Target, a GntR C-terminal domain-containing protein from Actinomycetes: MSATPVREGLLTLRSEGFVETVPRRGFLVLPFTRQDVRDLFWVQPQLAGELASRAAKRITRHQIDDLRMSLEEHQKAIMRRDGDEIASRGHAFHRKINIAADSPRLAQLLDSVVTNLPNRLYAVVDGHISTTEVDHPLLLDALNRRASNKARALMEAHILDGADHLIAELELRGLWAVSRAEVI

Starting minibinder, 64 residues: MRKPSKEQKLLGALMVISEIVIFLLGDKPTKTSITLKKAYDEASAILKADGFDPKEVMKYVQNN

Predicted complex (target, then binder):
């Protein structure tokens, strides 16, 4: 039986983290609030900054080359104006840095913080062209120079700046605290 | 406005979230943005057929 546009939309929003299925009960919209966003962005820059600092000390030449390639692919996605790819490549750049920190428990803690907010909202942070075009090359340079304190400061500021942008966009569009809702 | 049912609230929530996700995906159409736009339009039509103003249901789910 063909799925209705509404049902297909709900499944798509599930894959984006805004909706979950409850077996035999239908769909449940996952709430998040202005305070939830601010709390996650209070914790996130501290964890990511420490991972960037450690990455600067531990990153290998191969990992630097991989980051450089990742940055090039991100810039190509920007030129194509491919929103999904822009967000994906922005996220991939951060993930590669976190891996280079060789700190699996700390990276796991950051991941748990990140997954408390739908992935698409993080795409705003990672896909915001004016900040990523400036900040990502600066981060790569700091990592290449093994400037651990600089890498920390750049990552913290980058995430906080992205958070301010996200909050401003959500205020303009009026999305906060979407009610829990179920339908079979 | 009378109180929307659980199903009508879900449609309103779908519309709010779909609009935001479409915004986040940018100007170029994607498979995701096309799917969500169709979902938004159908949800709006269903709410109108039920005697609701879809924008008021969207406000309701954002405030409750």
């Amino acid at each position: 039986m063909s799925a209705t546009p509404v049902r297909e939309g709900l499944l798509t929003l599930r894959s984006e983290g805004f909706v979950e299925t409850v077996p035999r009960r239908g769909f449940l919209v996952l709430p998040f609030t202005r305070q939830d966003v601010r709390d996650l962005f209070w914790v996130q820059p501290q964890l990511a900054g420490e991972l960037a600092s450690r990455a600067a000390k531990r990153i290998t030449r191969h990992q630097i080359d991989d980051l450089r390639m990742s940055l090039e692919e991100h810039q190509k996605a920007i030129m194509r104006r491919d929103g999904d790819e822009i967000a994906s490549r922005g996220h991939a750049f951060h993930r590669k840095i976190n891996i280079a920190a060789d700190s699996p428990r700390l990276a796991q803690l950051l991941d748990s913080v990140v997954t408390n907010l739908p992935n698409r909202l993080y795409a705003v942070v990672d896909g915001h062209i004016s900040t990523t075009e400036v900040d990502h090359p600066l981060l790569l340079d700091a990592l290449n120079r093994r400037a651990s304190n600089k890498a920390r400061a750049l990552m913290e500021a980058h995430i906080l700046d992205g958070a301010d942008h996200l909050i401003a966009e959500l205020e303009l569009r009026g999305l906060w605290a979407v009610s829990r809702a179920e339908v079979i | 406005m009378r109180k929307p049912s659980k199903e009508q609230k879900l449609l309103g929530a779908l519309m709010v979230i779909s609009e935001i996700v479409i915004f986040l995906l940018g100007d170029k159409p994607t498979k995701t943005s096309i799917t969500l736009k169709k979902a938004y339009d159908e949800a709006s039509a269903i709410l109108k057929a039920d005697g609701f103003d879809p924008k008021e249901v969207m406000k309701y789910v954002q405030n409750n």

The site on the target includes a helical stretch from P5 to L13, nearby F18, and further helices bearing R120, L121, V124, E169, R173 and L175. Binder helix 1 makes most of the contacts, helix 2 lies along the target's early residues, and helix 3 reaches its tail. All structures and outcomes here are computed predictions, untested by experiment. Each trial changes the reference, the best binder so far, which is initially the starting sequence.

Problem 1. Would you expect L25V, in helix 1, to loosen the binder's hold on the target?

Solution. No, the predicted hold is about the same. Both leucine and valine rest against target R120, so the shorter side chain seems sufficient. The reference stays.

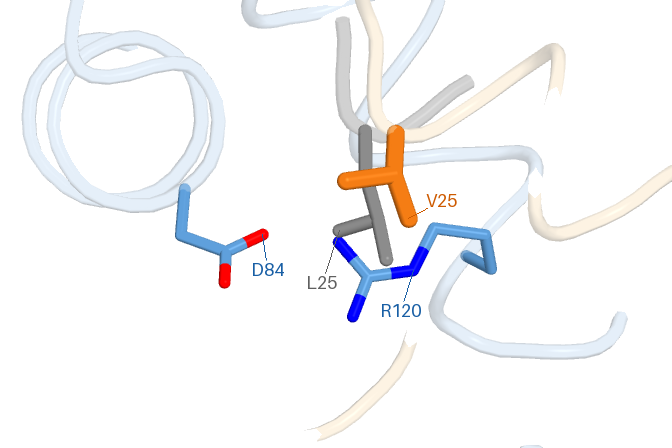
L25V beside target D84 and R120, with the old side chain gray, the new one orange and target residues blue. These views use one predicted model apiece and draw its polar contacts as dashes; the text counts only contacts that most of the models share.

Problem 2. Hypothetically, would L14S, in helix 1, make binding worse or better?

Solution. Neither, by prediction. Leucine sits against target V6 and L13, while small, polar serine only grazes target L10 and L13. This hydrophobic contact appears dispensable, but the change is not kept.

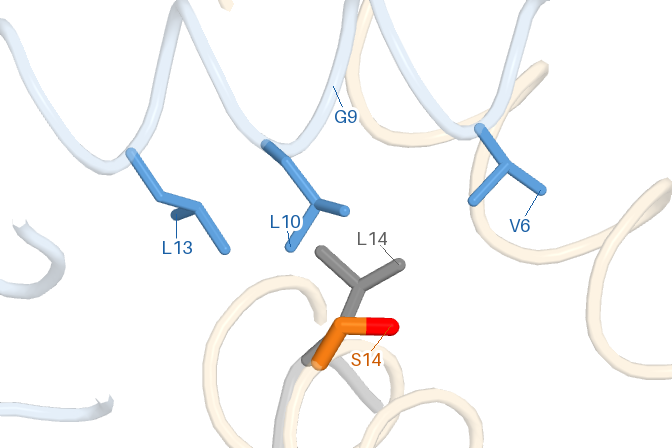
L14S near target V6, G9, L10 and L13.

Problem 3. Do K6E and E7D in helix 1, with L36F in helix 2, disrupt association with the target?

Solution. Yes, predicted association is severely disrupted, and no reliable complex emerges. Binder K6 and E7 only brush the target's tail, whereas L36 fits against target G9, T12 and L13. A rigid ring may crowd that spot, or the new glutamate may repel target E182, but the causes cannot be separated. All three changes are dropped.

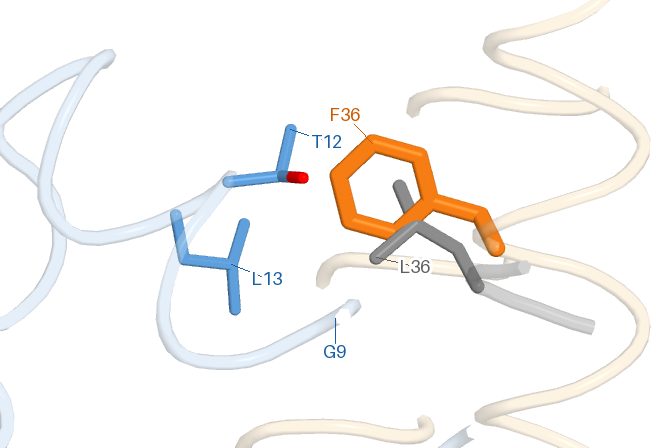
L36F against target G9, T12 and L13.

Problem 4. Would you expect L24D, I46Q and V61S, one in each helix, to loosen the hold?

Solution. No, the modelled hold is essentially unchanged. Leucine 24 nestles against target R120, L121 and V124, while aspartate hardly reaches that patch. Position 46 loses a faint contact with target V6, position 61 loses its backbone hydrogen bonding to target S179, and binder E42 loses its bond to target V6. The contacts do not explain why this costs so little. The reference stands.

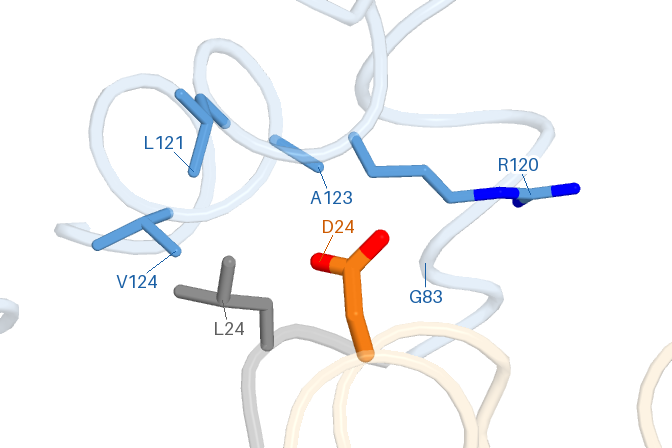
L24D near target G83, R120, L121, A123 and V124.

Problem 5. Hypothetically, would E42A, in helix 2, make binding worse or better?

Solution. Neither, in the prediction. Glutamate lies against target P5 and V6 and hydrogen-bonds to the V6 backbone. Alanine keeps only the P5 contact, while binder V16 and Q62 pick up target V178 and A177. The hydrogen bond seems optional here. The reference retains E42.

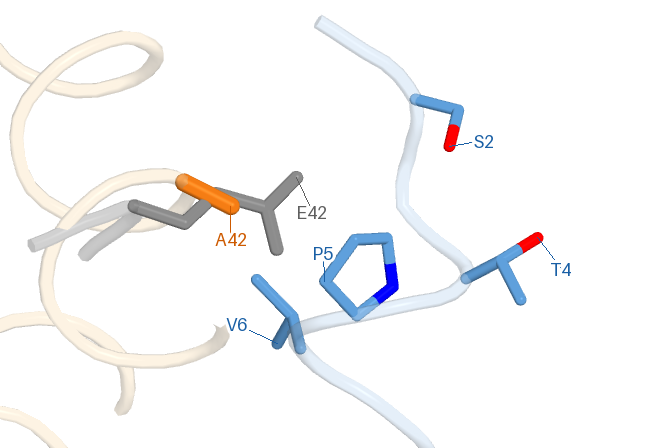
E42A beside target S2, T4, P5 and V6.

Problem 6. Does I17V, in helix 1, disrupt association?

Solution. No, association is predicted to improve. Valine keeps isoleucine's contacts with target L13 and F18 but gives up target V178, which binder V16 now meets. Binder V21 also reaches target L13, and binder K28 forms a salt bridge with target D82. Removing a methyl group may let the helix settle more comfortably. I17V enters the reference.

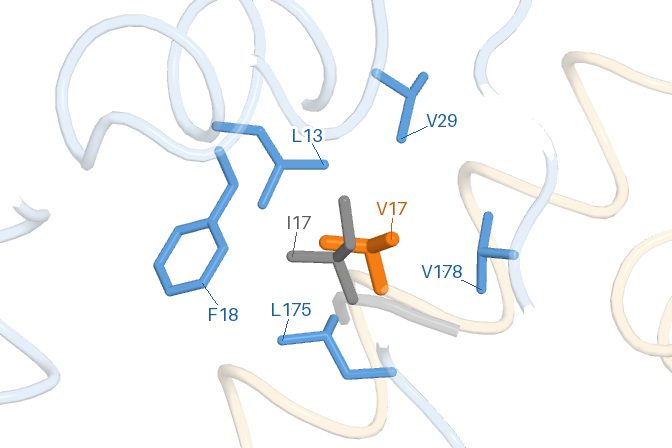
I17V among target L13, F18, V29, L175 and V178.

Problem 7. Would you expect L14R in helix 1, with T32S and A39I in helix 2, to loosen the hold?

Solution. Yes, the predicted hold is far weaker, with no dependable placement of the binder. In the reference, L14 contacts target V6 and L10, T32 contacts target T12 and E16, and A39 skims target P5, V6 and G9. Since serine is tolerated at 14, losing leucine is an unlikely explanation. A bulky charge among hydrophobic residues, or branching at 39, could be responsible, but neither is tested alone. Nothing is kept.

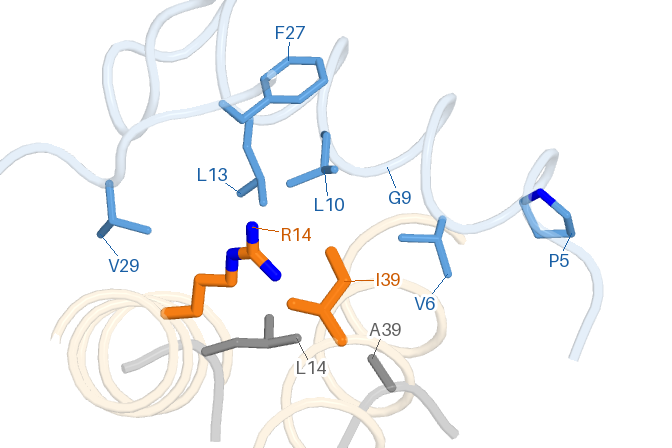
L14R and A39I near target P5, V6, G9, L10 and L13.

Problem 8. Hypothetically, would D27P, in the loop after helix 1, make binding worse or better?

Solution. Neither, as computed. No lasting target contact forms with either residue, and the loop apparently accommodates proline's restricted backbone. D27 remains.

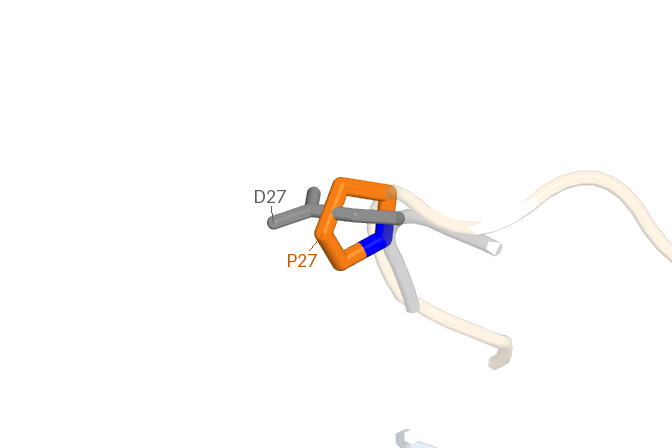
D27P, with no target residue close enough to be drawn.

Problem 9. Does I20W, in helix 1, disrupt association?

Solution. No, predicted association is strongly promoted. Isoleucine contacts target R173 and L175, and tryptophan extends this to target F18, L121 and L170. Its broad ring probably fills a hydrophobic pocket that isoleucine leaves partly empty. Binder L10 also gains target F27, and V17 gains target V29 and L30, although binder V21 loses target L13 and T32 loses target E16. I20W joins the reference.

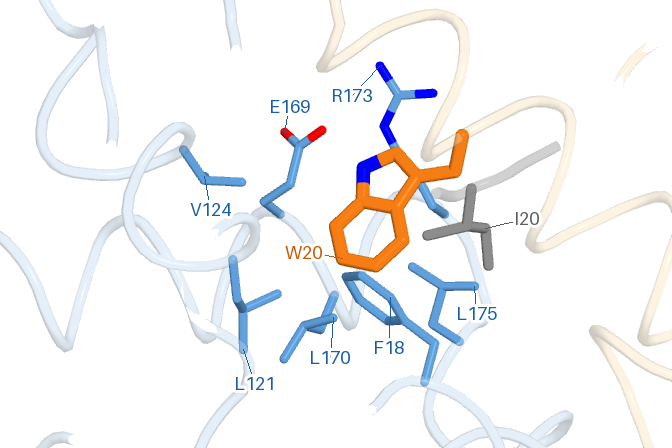
I20W among target F18, L121, V124, E169, L170, R173 and L175.

Problem 10. Would you expect V61Y, in helix 3, to loosen the hold?

Solution. Yes, it is predicted to loosen. Valine's backbone hydrogen-bonds to that of target V178, whereas tyrosine instead leans on target A177. Serine also loses backbone bonding in trial 4 with no net penalty, so the ring's bulk may matter more than the lost bond. V61 stays.

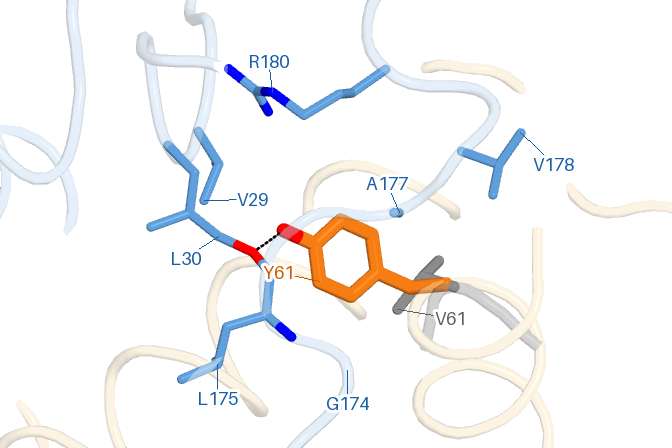
V61Y near target L175, A177, V178 and R180.

Problem 11. Hypothetically, would A39M, in helix 2, make binding worse or better?

Solution. Neither, according to the prediction. Alanine scarcely meets target P5, V6 and G9, while methionine presses against these and target L13. However, binder L10, L14 and V17 lose target F27, V6 and V29 respectively, which may offset the gain. The reference is unchanged.

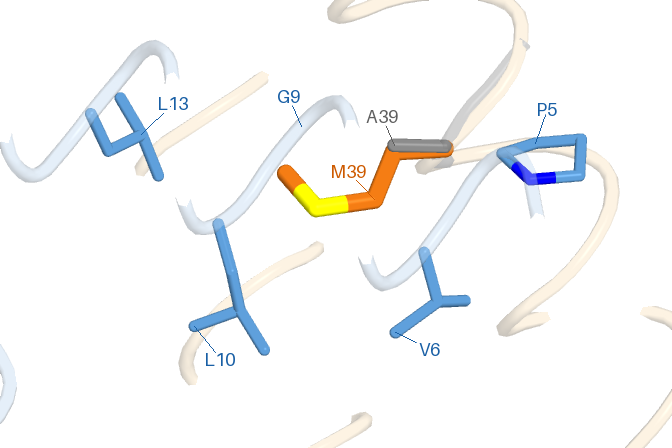
A39M beside target P5, V6, G9, L10 and L13.

Problem 12. Does K6Y, early in helix 1, disrupt association?

Solution. No, modelled association is largely unaffected. Lysine's glancing contact with target E182 gives way to a hydrogen bond with the backbone of target R25. A bond at the edge of the site may add little because water competes for it. K6 stays.

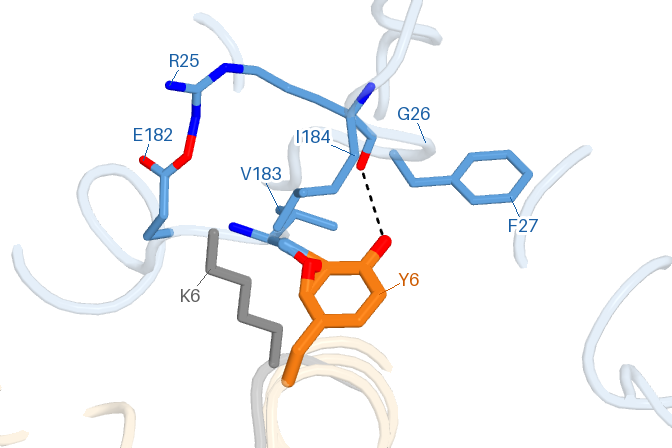
K6Y near target R25, G26, F27 and E182.

Problem 13. Would you expect E7K in helix 1, with A39M and D50E in helix 2, to loosen the hold?

Solution. No, the predicted hold tightens. Methionine again covers target P5, V6, G9 and L13. Lysine 7 brushes target I184 where glutamate has no steady contact, and neither residue at 50 engages the target. Binder W20 gains target E169, while binder L14 loses target V6 and L36 loses target T12. Because A39M alone is neutral, the benefit appears to need at least one companion change, though the contacts do not show which. All three enter the reference.

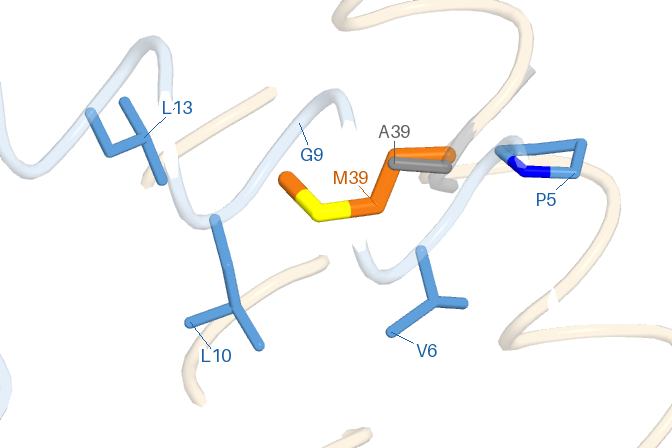
A39M against target P5, V6, G9, L10 and L13.

Problem 14. Hypothetically, would V17H in helix 1, with T32Q and E42D in helix 2, make binding worse or better?

Solution. Much worse, by prediction, leaving no trustworthy bound arrangement. Valine 17 sits among target L13, F18 and L30, a hydrophobic cluster that probably suits a larger, polar histidine poorly. T32 only skirts target T12, E16 and R120, while shortening E42 could disturb its fit at target P5 and V6. No single change can be blamed, and none is kept.

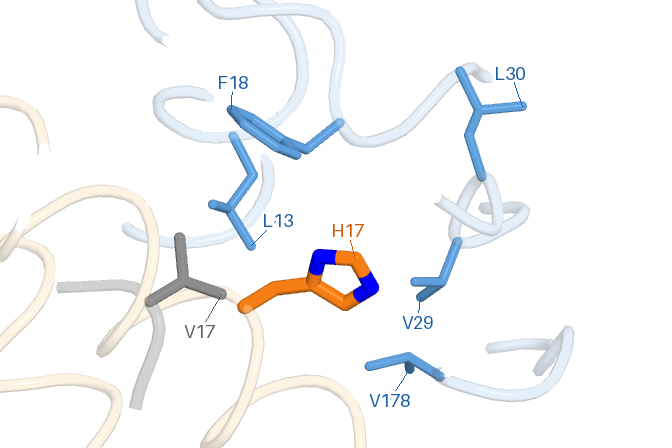
V17H among target L13, F18, V29, L30 and V178.

Problem 15. Does E42V, in helix 2, disrupt association?

Solution. Yes, predicted association suffers severely, and the binder finds no convincing position. Glutamate contacts target P5 and V6 and bonds to the V6 backbone, but alanine forgoes that bond harmlessly in an earlier reference. Valine's branching close to the backbone may instead crowd the target or strain the helix. E42 stays.

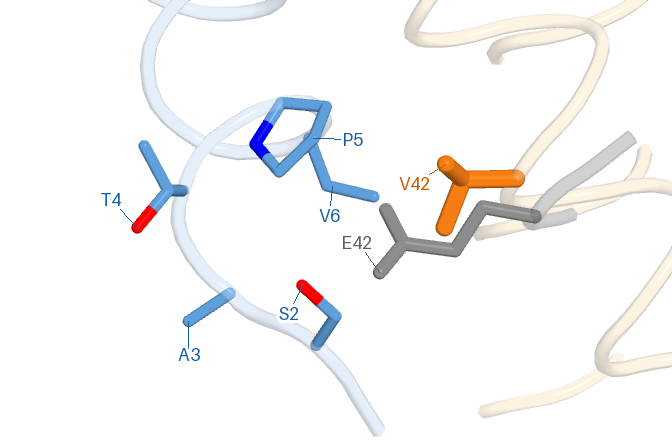
E42V beside target S2, A3, T4, P5 and V6.

The best design comes from trial 13, carries E7K, I17V, I20W, A39M and D50E, and is predicted to bind far better than the start: MRKPSKKQKLLGALMVVSEWVIFLLGDKPTKTSITLKKMYDEASAILKAEGFDPKEVMKYVQNN

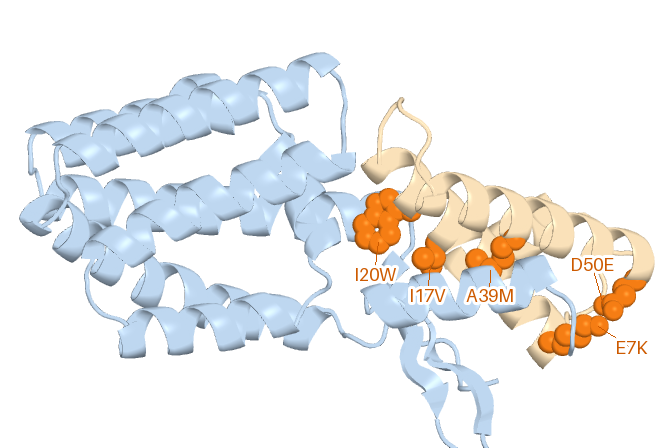
The whole final complex, with the target pale blue, the binder pale orange and side chains that differ from the start as orange spheres.

For this target, the predictions favor a hydrophobic face on binder helix 1. Its anchor is tryptophan at 20, set among target F18, L121, L170, R173 and L175 and hydrogen-bonded to target E169. Beside it, position 17 does best with compact valine against target L13, F18 and L30. On helix 2, the favored design has leucine at 36 against target L13, glutamate at 42 by target P5 and V6, and methionine at 39 between them, accompanied by K7 and E50. Binder positions 6, 14, 24, 25 and 27 tolerate at least some substitution.

The predictions argue against valine at 42 and tyrosine at 61. Arginine at 14, histidine at 17, phenylalanine at 36 and isoleucine at 39 also deserve caution, though each appears only within a combination predicted to bind poorly.